Substitutions in an antibody Fv against a DUF1659 protein

The target was a DUF1659 domain-containing protein from unclassified Candidatus Epulonipiscium, possibly a single domain of it.

Target sequence: MTDINCKIRIVTKYASGDSVKKTSQTISNIDRTIENPKIYEFAEKLAAFSSRDFVECFKIQEEELIKGQ

Starting Fv, numbered sequentially along each chain: VH: QVQLVQSGAEVKKPGASVKVSCKASGYTVTLYFTHWVRQAPGQGLEWMGEIFTYDGIANYNEKFNTRVTMTRDTSTSTVYMELSSLRSEDTAVYYCVLHDFGLNKDDDLYWGQGTTVTVSS VL: DIQLTQSPSFLSASVGDRVTITCSASTSKSNHEWYQQKPGKAPKLLIYTASKLKSGVPSRFSGSGSGTEFTLTISSLQPEDFATYYCHQSSRGRLTFGQGTKLEIK

Here is the predicted structure of the unmutated complex.
Amino acid sequence: MTDINCKIRIVTKYASGDSVKKTSQTISNIDRTIENPKIYEFAEKLAAFSSRDFVECFKIQEEELIKGQ
Amino acid sequence: QVQLVQSGAEVKKPGASVKVSCKASGYTVTLYFTHWVRQAPGQGLEWMGEIFTYDGIANYNEKFNTRVTMTRDTSTSTVYMELSSLRSEDTAVYYCVLHDFGLNKDDDLYWGQGTTVTVSS
Amino acid sequence: DIQLTQSPSFLSASVGDRVTITCSASTSKSNHEWYQQKPGKAPKLLIYTASKLKSGVPSRFSGSGSGTEFTLTISSLQPEDFATYYCHQSSRGRLTFGQGTKLEIK
Repeated sequence: MTDINCKIRIVTKYASGDSVKKTSQTISNIDRTIENPKIYEFAEKLAAFSSRDFVECFKIQEEELIKGQ
Repeated sequence: QVQLVQSGAEVKKPGASVKVSCKASGYTVTLYFTHWVRQAPGQGLEWMGEIFTYDGIANYNEKFNTRVTMTRDTSTSTVYMELSSLRSEDTAVYYCVLHDFGLNKDDDLYWGQGTTVTVSS
Repeated sequence: DIQLTQSPSFLSASVGDRVTITCSASTSKSNHEWYQQKPGKAPKLLIYTASKLKSGVPSRFSGSGSGTEFTLTISSLQPEDFATYYCHQSSRGRLTFGQGTKLEIK
């Protein structure tokens, strides 16, 4: 069966004038079978590679609800 | 296992352009960077730039900034590097290099077989 | 940007010799790697994380170092070790390689 897709949301921070603001990036079509520690390390490395300060990440799974199920 | 297959050798005249392709297989997501590294005869390895395959955003070495374009086609898992205004000093082997930060397996670089580009009058 | 300086640029040695190649980095990093490249081939990873041996690489290869100084050692040189060796680090969306060390076997 095709992989059940999930998403990850990566939160980073940056300086904006005198304050610190957060931004996020959502990456879709993540293979559900990839272990959470590997996903976390990927998110940290991606933020560092892009010169952003990593804050946190979330794994997001969507489930389609089918009528009469 | 990840495998990178590049397009075949090219012979070009000065002033022309070349577009080299790099197809990845054995990897089911686009969460990787594809780098391009070239090596002139008898010389070391020179990084040209990179593209994040997921969003198609590229960053180039300033040396090549005005002459290089990197693009991707996610439906075919293929990345392209185009170098314009070719000069004889652009004669080199061009490698694509995949870096996924260990997401798929080891935190390692995966190298294509190389594409020889010869620029001669 | 990281700058990597290898020493020596050329090395000539006999089968069975112990050889050492050094790499000096302009900034302190822990993700240091060593590659072997034979003529007409793409570079092949030998050592990652400064000292960890890639699966399938002969045990005569070893790596050491931390901070800004790194060393690749071949404990007993074999004829098939004729190659050019590169140190490597990645940072800020860039792959950086040393200038290479060409190892010639007498």

All structures and binding changes here were predicted by computer, not measured in the lab.

Trial 1 combined VH L31Q in CDR-H1 with VH L103T in CDR-H3. The starting design had no reliable pose, so neither leucine had known contacts. What the pair did to predicted binding was reduce it. The variant's placement was also uncertain, leaving the loss unexplained, and the starting design remained the baseline.

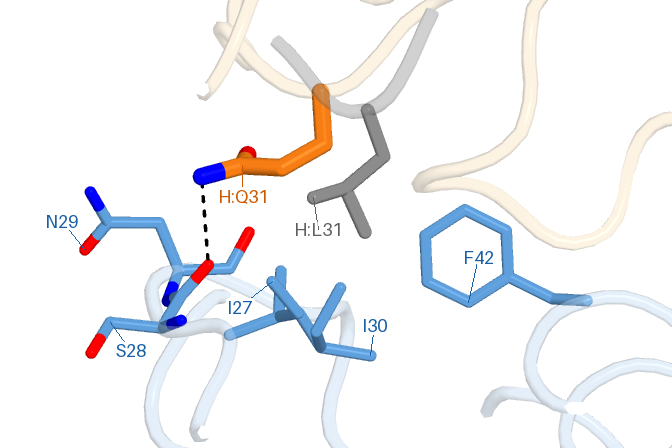
VH L31Q near target Ile27, Ile30 and Phe42, with the old side chain gray, the new one orange and target residues blue. Only one of the repeated predictions is pictured each time, with dashes for its possible hydrogen bonds; a bond that most other predictions lack is treated as absent in the text.

Trial 2 tried VH L31I, again without known contacts for Leu31. This binder was predicted to stick about as well as the baseline. Exchanging leucine for its isomer did not settle the pose, and the substitution was dropped.

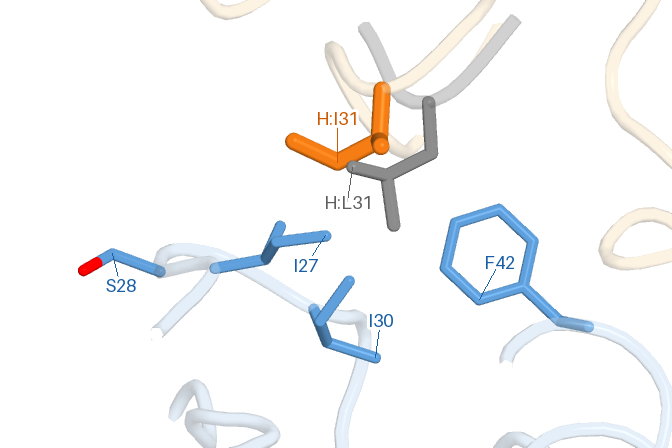
VH L31I near target Ile27, Ser28, Ile30 and Phe42.

Trial 3 made VH N104P in CDR-H3, where the asparagine's partners were likewise unknown. The thing to know about N104P is that it greatly strengthened the predicted interaction. A credible pose emerged, although Pro104 only grazed target Lys38. Proline restricts the backbone, so it may have held the loop in a shape suited to docking. This became the baseline.

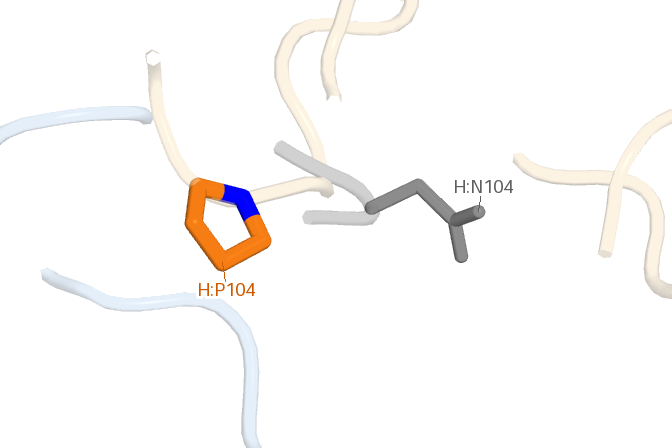
VH N104P, with the old binder superposed on the new pose and no target residue close enough to draw.

Trial 4 paired VH F33D with VH D55S. Phe33, in CDR-H1, had packed against Phe42, Lys45, Leu46 and Phe49 of a target helix, while Asp55, in CDR-H2, had brushed target Gln25. The predicted hold on the target became much looser. No dependable pose remained. Putting a charge against a largely hydrophobic surface was a plausible cause, but the two effects could not be separated.

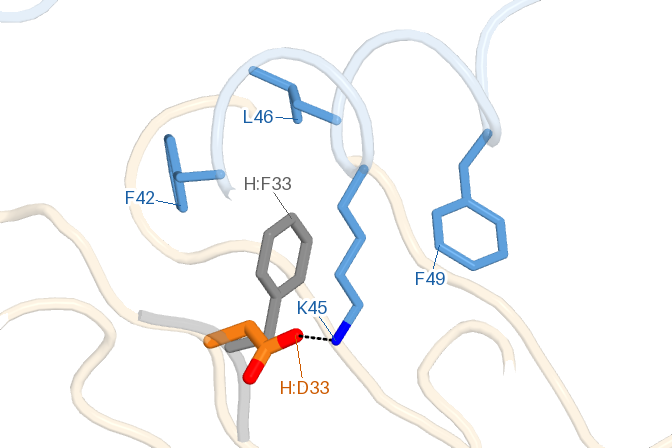
VH F33D beside target Phe42, Lys45, Leu46 and Phe49.

Trial 5 made VH K105S, removing a CDR-H3 salt bridge to target Glu41. With serine there, predicted affinity held about level. Ser105 made a backbone hydrogen bond to target Lys38, and VH Asn59 gained one to the backbone of target Phe49. These may have compensated, or the salt bridge may have been worth little. The baseline kept Lys105.

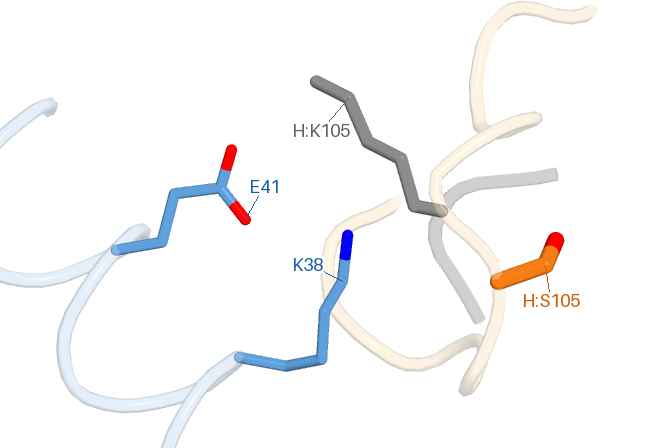
VH K105S beside target Lys38 and Glu41.

Trial 6 combined VH F52I with VH P104L. Phe52, in CDR-H2, had rested against target Ile27, Phe42, Leu46 and Phe49, while Pro104 had made only glancing contact with Lys38. The modelled interaction lost much of the baseline's strength. The pose became uncertain, which could have reflected the missing aromatic ring, a more flexible CDR-H3, or both.

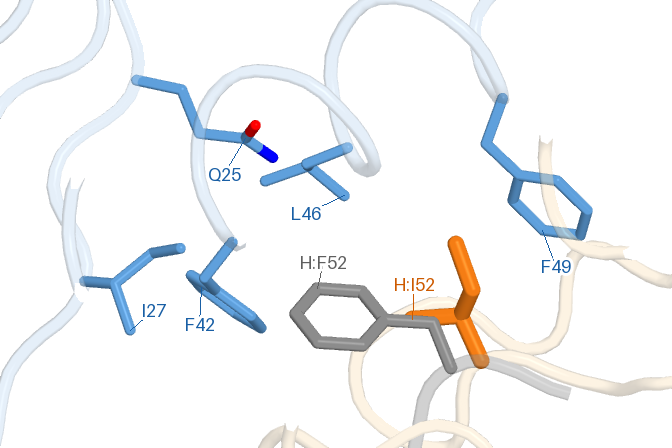
VH F52I among target Gln25, Ile27, Phe42, Leu46 and Phe49.

Trial 7 made VL R92V in CDR-L3, where the arginine had no consistent contact with the target. What this did to predicted binding was improve it. Val92 packed against target Ala48, while VH Thr30 and Asn59 gained hydrogen bonds to the backbones of target Asn29 and Phe49, respectively. A compact nonpolar side chain probably suited the alanine better than a long charged one. R92V joined N104P in the baseline.

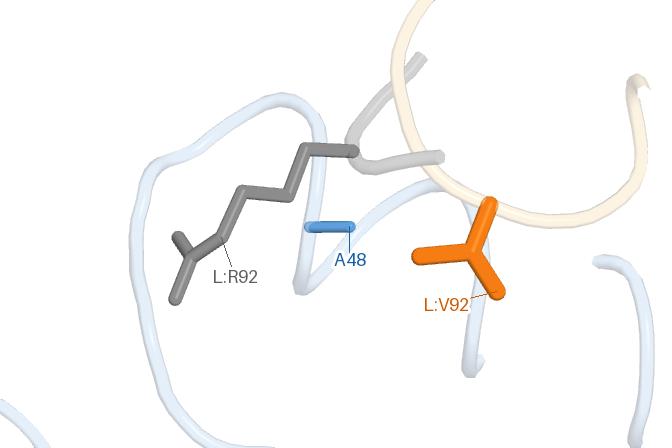
VL R92V beside target Ala48, with the old binder superposed on the new pose.

Trial 8 made VH L31F. In the baseline, Leu31 sat against target Ile30, Ile34 and Phe42. The binder bearing phenylalanine was predicted to stick far worse. Phe31 kept those partners and also reached target Ile8 and Ile39, so the contacts alone did not explain the loss. The rigid ring may have been an awkward fit in this hydrophobic pocket.

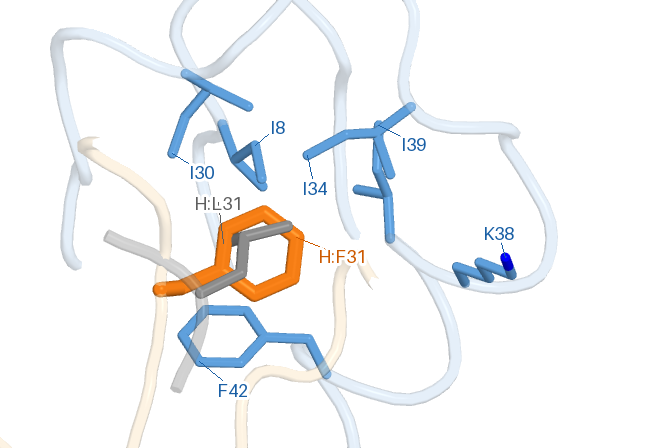
VH L31F among target Ile8, Ile30, Ile34, Ile39 and Phe42.

Trial 9 made VH F33Y, adding a hydroxyl to the ring that lay against target Phe42, Lys45, Leu46 and Phe49. The substitution sharply weakened the predicted interaction. The variant could not be placed reliably, suggesting that the site had little room for the hydroxyl or no partner to satisfy it.

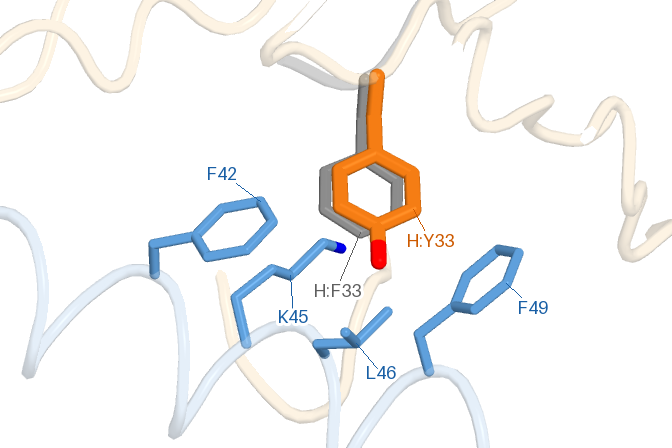
VH F33Y superposed on the earlier pose, beside target Phe42, Lys45, Leu46 and Phe49.

Trial 10 made VH I57L in CDR-H2, where isoleucine had leaned on target Phe49. The computed hold was neither appreciably tighter nor looser. Leu57 met the same ring, so either aliphatic shape apparently served. The baseline was unchanged.

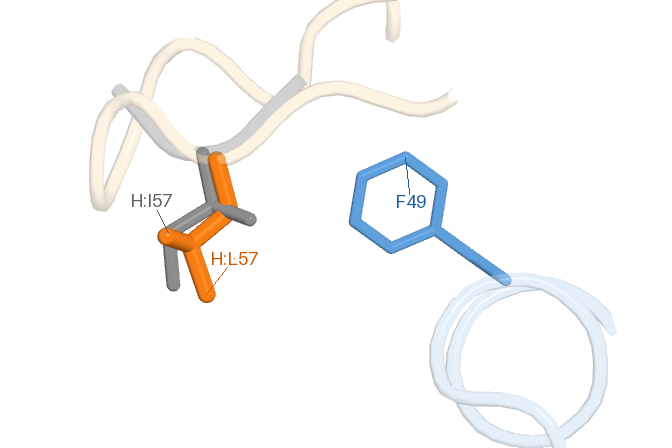
VH I57L beside target Phe49.

Trial 11 paired VH L31G with VH G102R. Leu31 had packed against target Ile30, Ile34 and Phe42, and Gly102, in CDR-H3, had skimmed Ile34 and Lys38. With both substitutions in, predicted affinity fell steeply. No trustworthy pose was found. Glycine would have emptied the pocket, and arginine would have brought bulk and positive charge near a target lysine, so either could have been responsible.

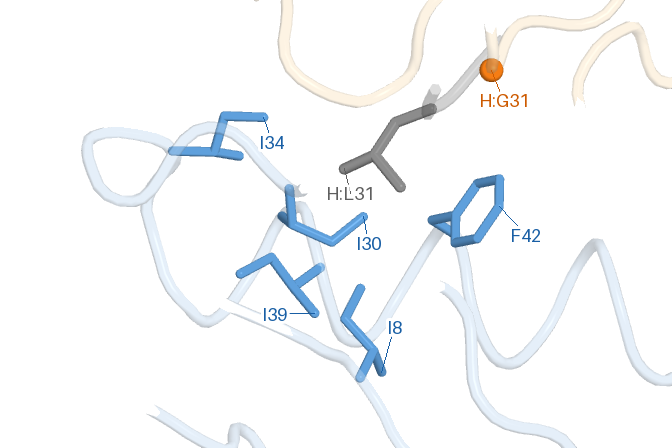
VH L31G superposed on the earlier pose, among target Ile8, Ile30, Ile34, Ile39 and Phe42.

Trial 12 combined VH H35W in CDR-H1 with VH Y54D in CDR-H2. His35 had lightly contacted target Lys45, while Tyr54 had packed against Ile27 and hydrogen-bonded to the backbone of Ser28. The predicted interaction lost a great deal of strength. The binder adopted a different pose, with Trp35 hydrogen-bonded to the backbone of target Phe49 and Asp54 both packed against and hydrogen-bonded to Gln25. Added bulk at 35 or the lost ring at 54 may have displaced it.

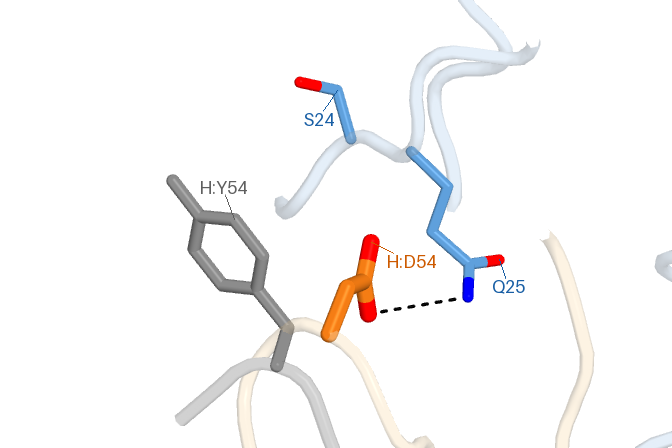
VH Y54D near target Ser24 and Gln25, with the old binder superposed on the new pose.

Trial 13 paired VH L31W with VH E50D. Leu31 had occupied the pocket at target Ile30, Ile34 and Phe42, and Glu50, in CDR-H2, had formed a salt bridge with Lys45 and packed against Phe49. What the pair did to predicted binding was reduce it drastically. The pose was no longer credible. Tryptophan may have been too large, or aspartate too short to reach the lysine.

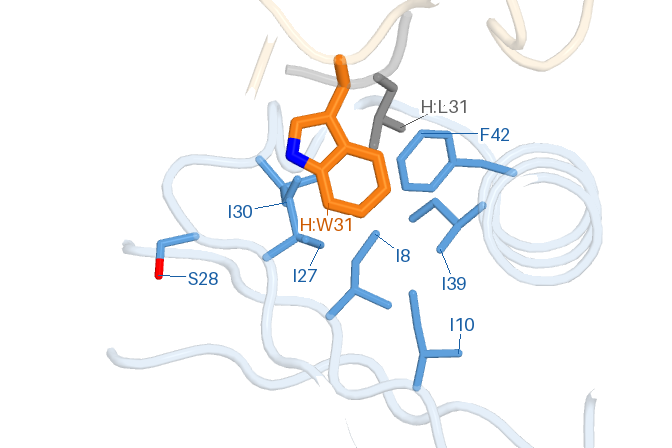
VH L31W superposed on the earlier pose, near target Ile8, Ile10, Ile27, Ile30, Ile39 and Phe42.

Trial 14 combined VH L31D with VH Y54R, replacing the leucine against target Ile30, Ile34 and Phe42 and the tyrosine against Ile27 and Ser28. This binder was expected to stick much worse than the baseline. Its placement was uncertain. Both substitutions put charges where nonpolar packing had been, a likely cost that could not be assigned to either alone.

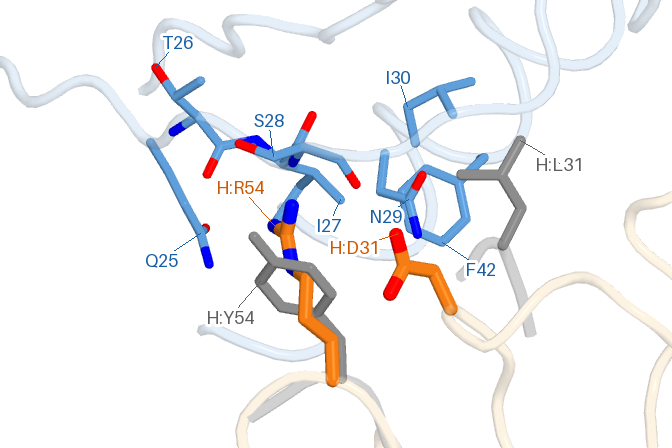
VH L31D and Y54R superposed on the earlier pose, near target Gln25, Ile27, Ser28, Ile30 and Phe42.

Trial 15 paired VH L31M with VH I57L. Leu31 had contacted target Ile30, Ile34 and Phe42, and Ile57 had contacted Phe49. Together the substitutions strengthened the predicted interaction. Met31 kept leucine's partners and added target Ile39, while Leu57 stayed on Phe49. VH Val29 gained packing against target Ile4, and VH Phe52 lost contact with Ile27. Because I57L alone had changed little, methionine was the likelier contributor. Its flexible chain could probably extend into the pocket without the strain of a ring. Both substitutions entered the baseline.

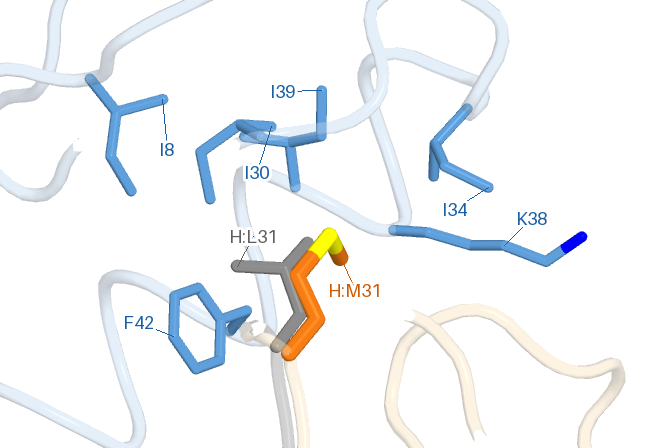
VH L31M among target Ile8, Ile30, Ile34, Ile39 and Phe42.

Trial 16 combined VH F52Y with VH L103T. Phe52 had packed against target Phe42, Leu46 and Phe49, and Leu103 had just reached Lys38. The predicted hold became far looser. Both new residues kept those contacts, but VH Thr28, Val29 and Thr30 lost their packing against target Ile34, Ile4 and Ile30, respectively. The pair seemed to have disturbed the seating of CDR-H1.

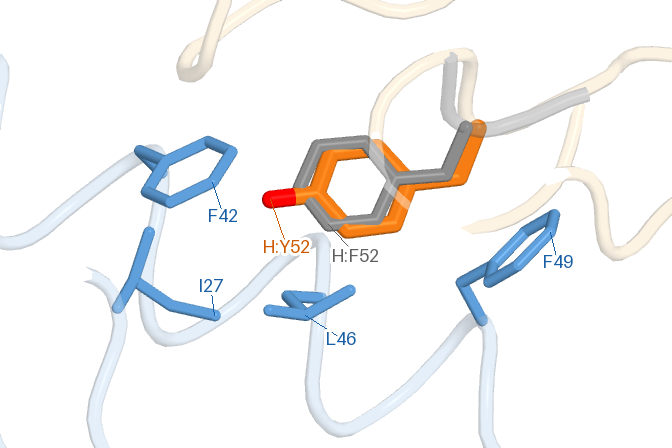
VH F52Y beside target Ile27, Phe42, Leu46 and Phe49.

Trial 17 made VH F33I, replacing the ring against target Phe42, Lys45, Leu46 and Phe49. With isoleucine there, predicted affinity dropped sharply. Ile33 no longer reached Leu46, and VH residues 28 to 30 again lost their packing. VH Thr30 gained a hydrogen bond to the backbone of target Ser28, Asp55 gained one to Gln25, and Phe52 regained Ile27, but these did not make up the loss. Taken with the tyrosine result, this suggested that the site needed phenylalanine's shape as well as its nonpolar character.

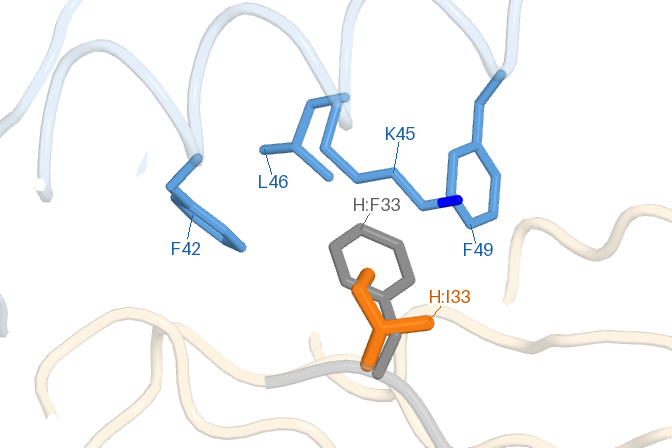
VH F33I beside target Phe42, Lys45, Leu46 and Phe49.

Trial 18 made VH F52Y alone, at the ring contacting target Phe42, Leu46 and Phe49. The modelled interaction lost strength against the baseline. Tyr52 kept those partners, yet VH residues 28 to 30 lost their packing, perhaps because accommodating the hydroxyl shifted the binder. The loss was smaller than in trial 16, implying that L103T had added a cost there.

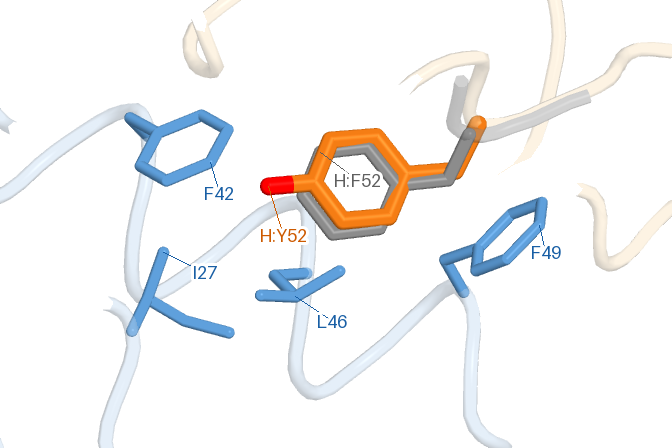
VH F52Y as a single substitution, beside target Ile27, Phe42, Leu46 and Phe49.

The best design came from trial 15 and carried VH L31M, I57L and N104P with VL R92V. It had a confidently modelled interface and was predicted to bind far better than the start.

Final Fv: VH: QVQLVQSGAEVKKPGASVKVSCKASGYTVTMYFTHWVRQAPGQGLEWMGEIFTYDGLANYNEKFNTRVTMTRDTSTSTVYMELSSLRSEDTAVYYCVLHDFGLPKDDDLYWGQGTTVTVSS VL: DIQLTQSPSFLSASVGDRVTITCSASTSKSNHEWYQQKPGKAPKLLIYTASKLKSGVPSRFSGSGSGTEFTLTISSLQPEDFATYYCHQSSVGRLTFGQGTKLEIK

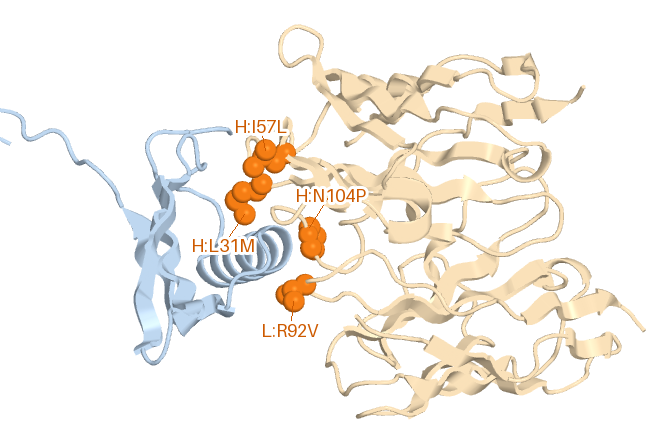
The final complex, with the target pale blue, the binder pale orange and side chains that differ from the start as orange spheres.

Overall, the predictions favored close nonpolar packing on the target helix bearing Phe42, Leu46 and Phe49, with phenylalanine at VH 33 and 52, leucine or isoleucine at VH 57, and VH Phe101 alongside. The pocket at target Ile30, Ile34, Ile39 and Phe42 was best served by a flexible hydrophobic residue at VH 31, apparently methionine, with VH 28 to 30 seated nearby. Proline at VH 104 and valine at VL 92, next to target Ala48, were each favored on their own. VH Glu50 against target Lys45 and VH Tyr54 against Ile27 and Ser28 looked worth keeping, though they were changed only in pairs, whereas the VH Lys105 salt bridge seemed dispensable. The predictions argued against tyrosine at VH 33 or 52, isoleucine at 33, a ring at 31 and, less directly, charges facing the hydrophobic surface.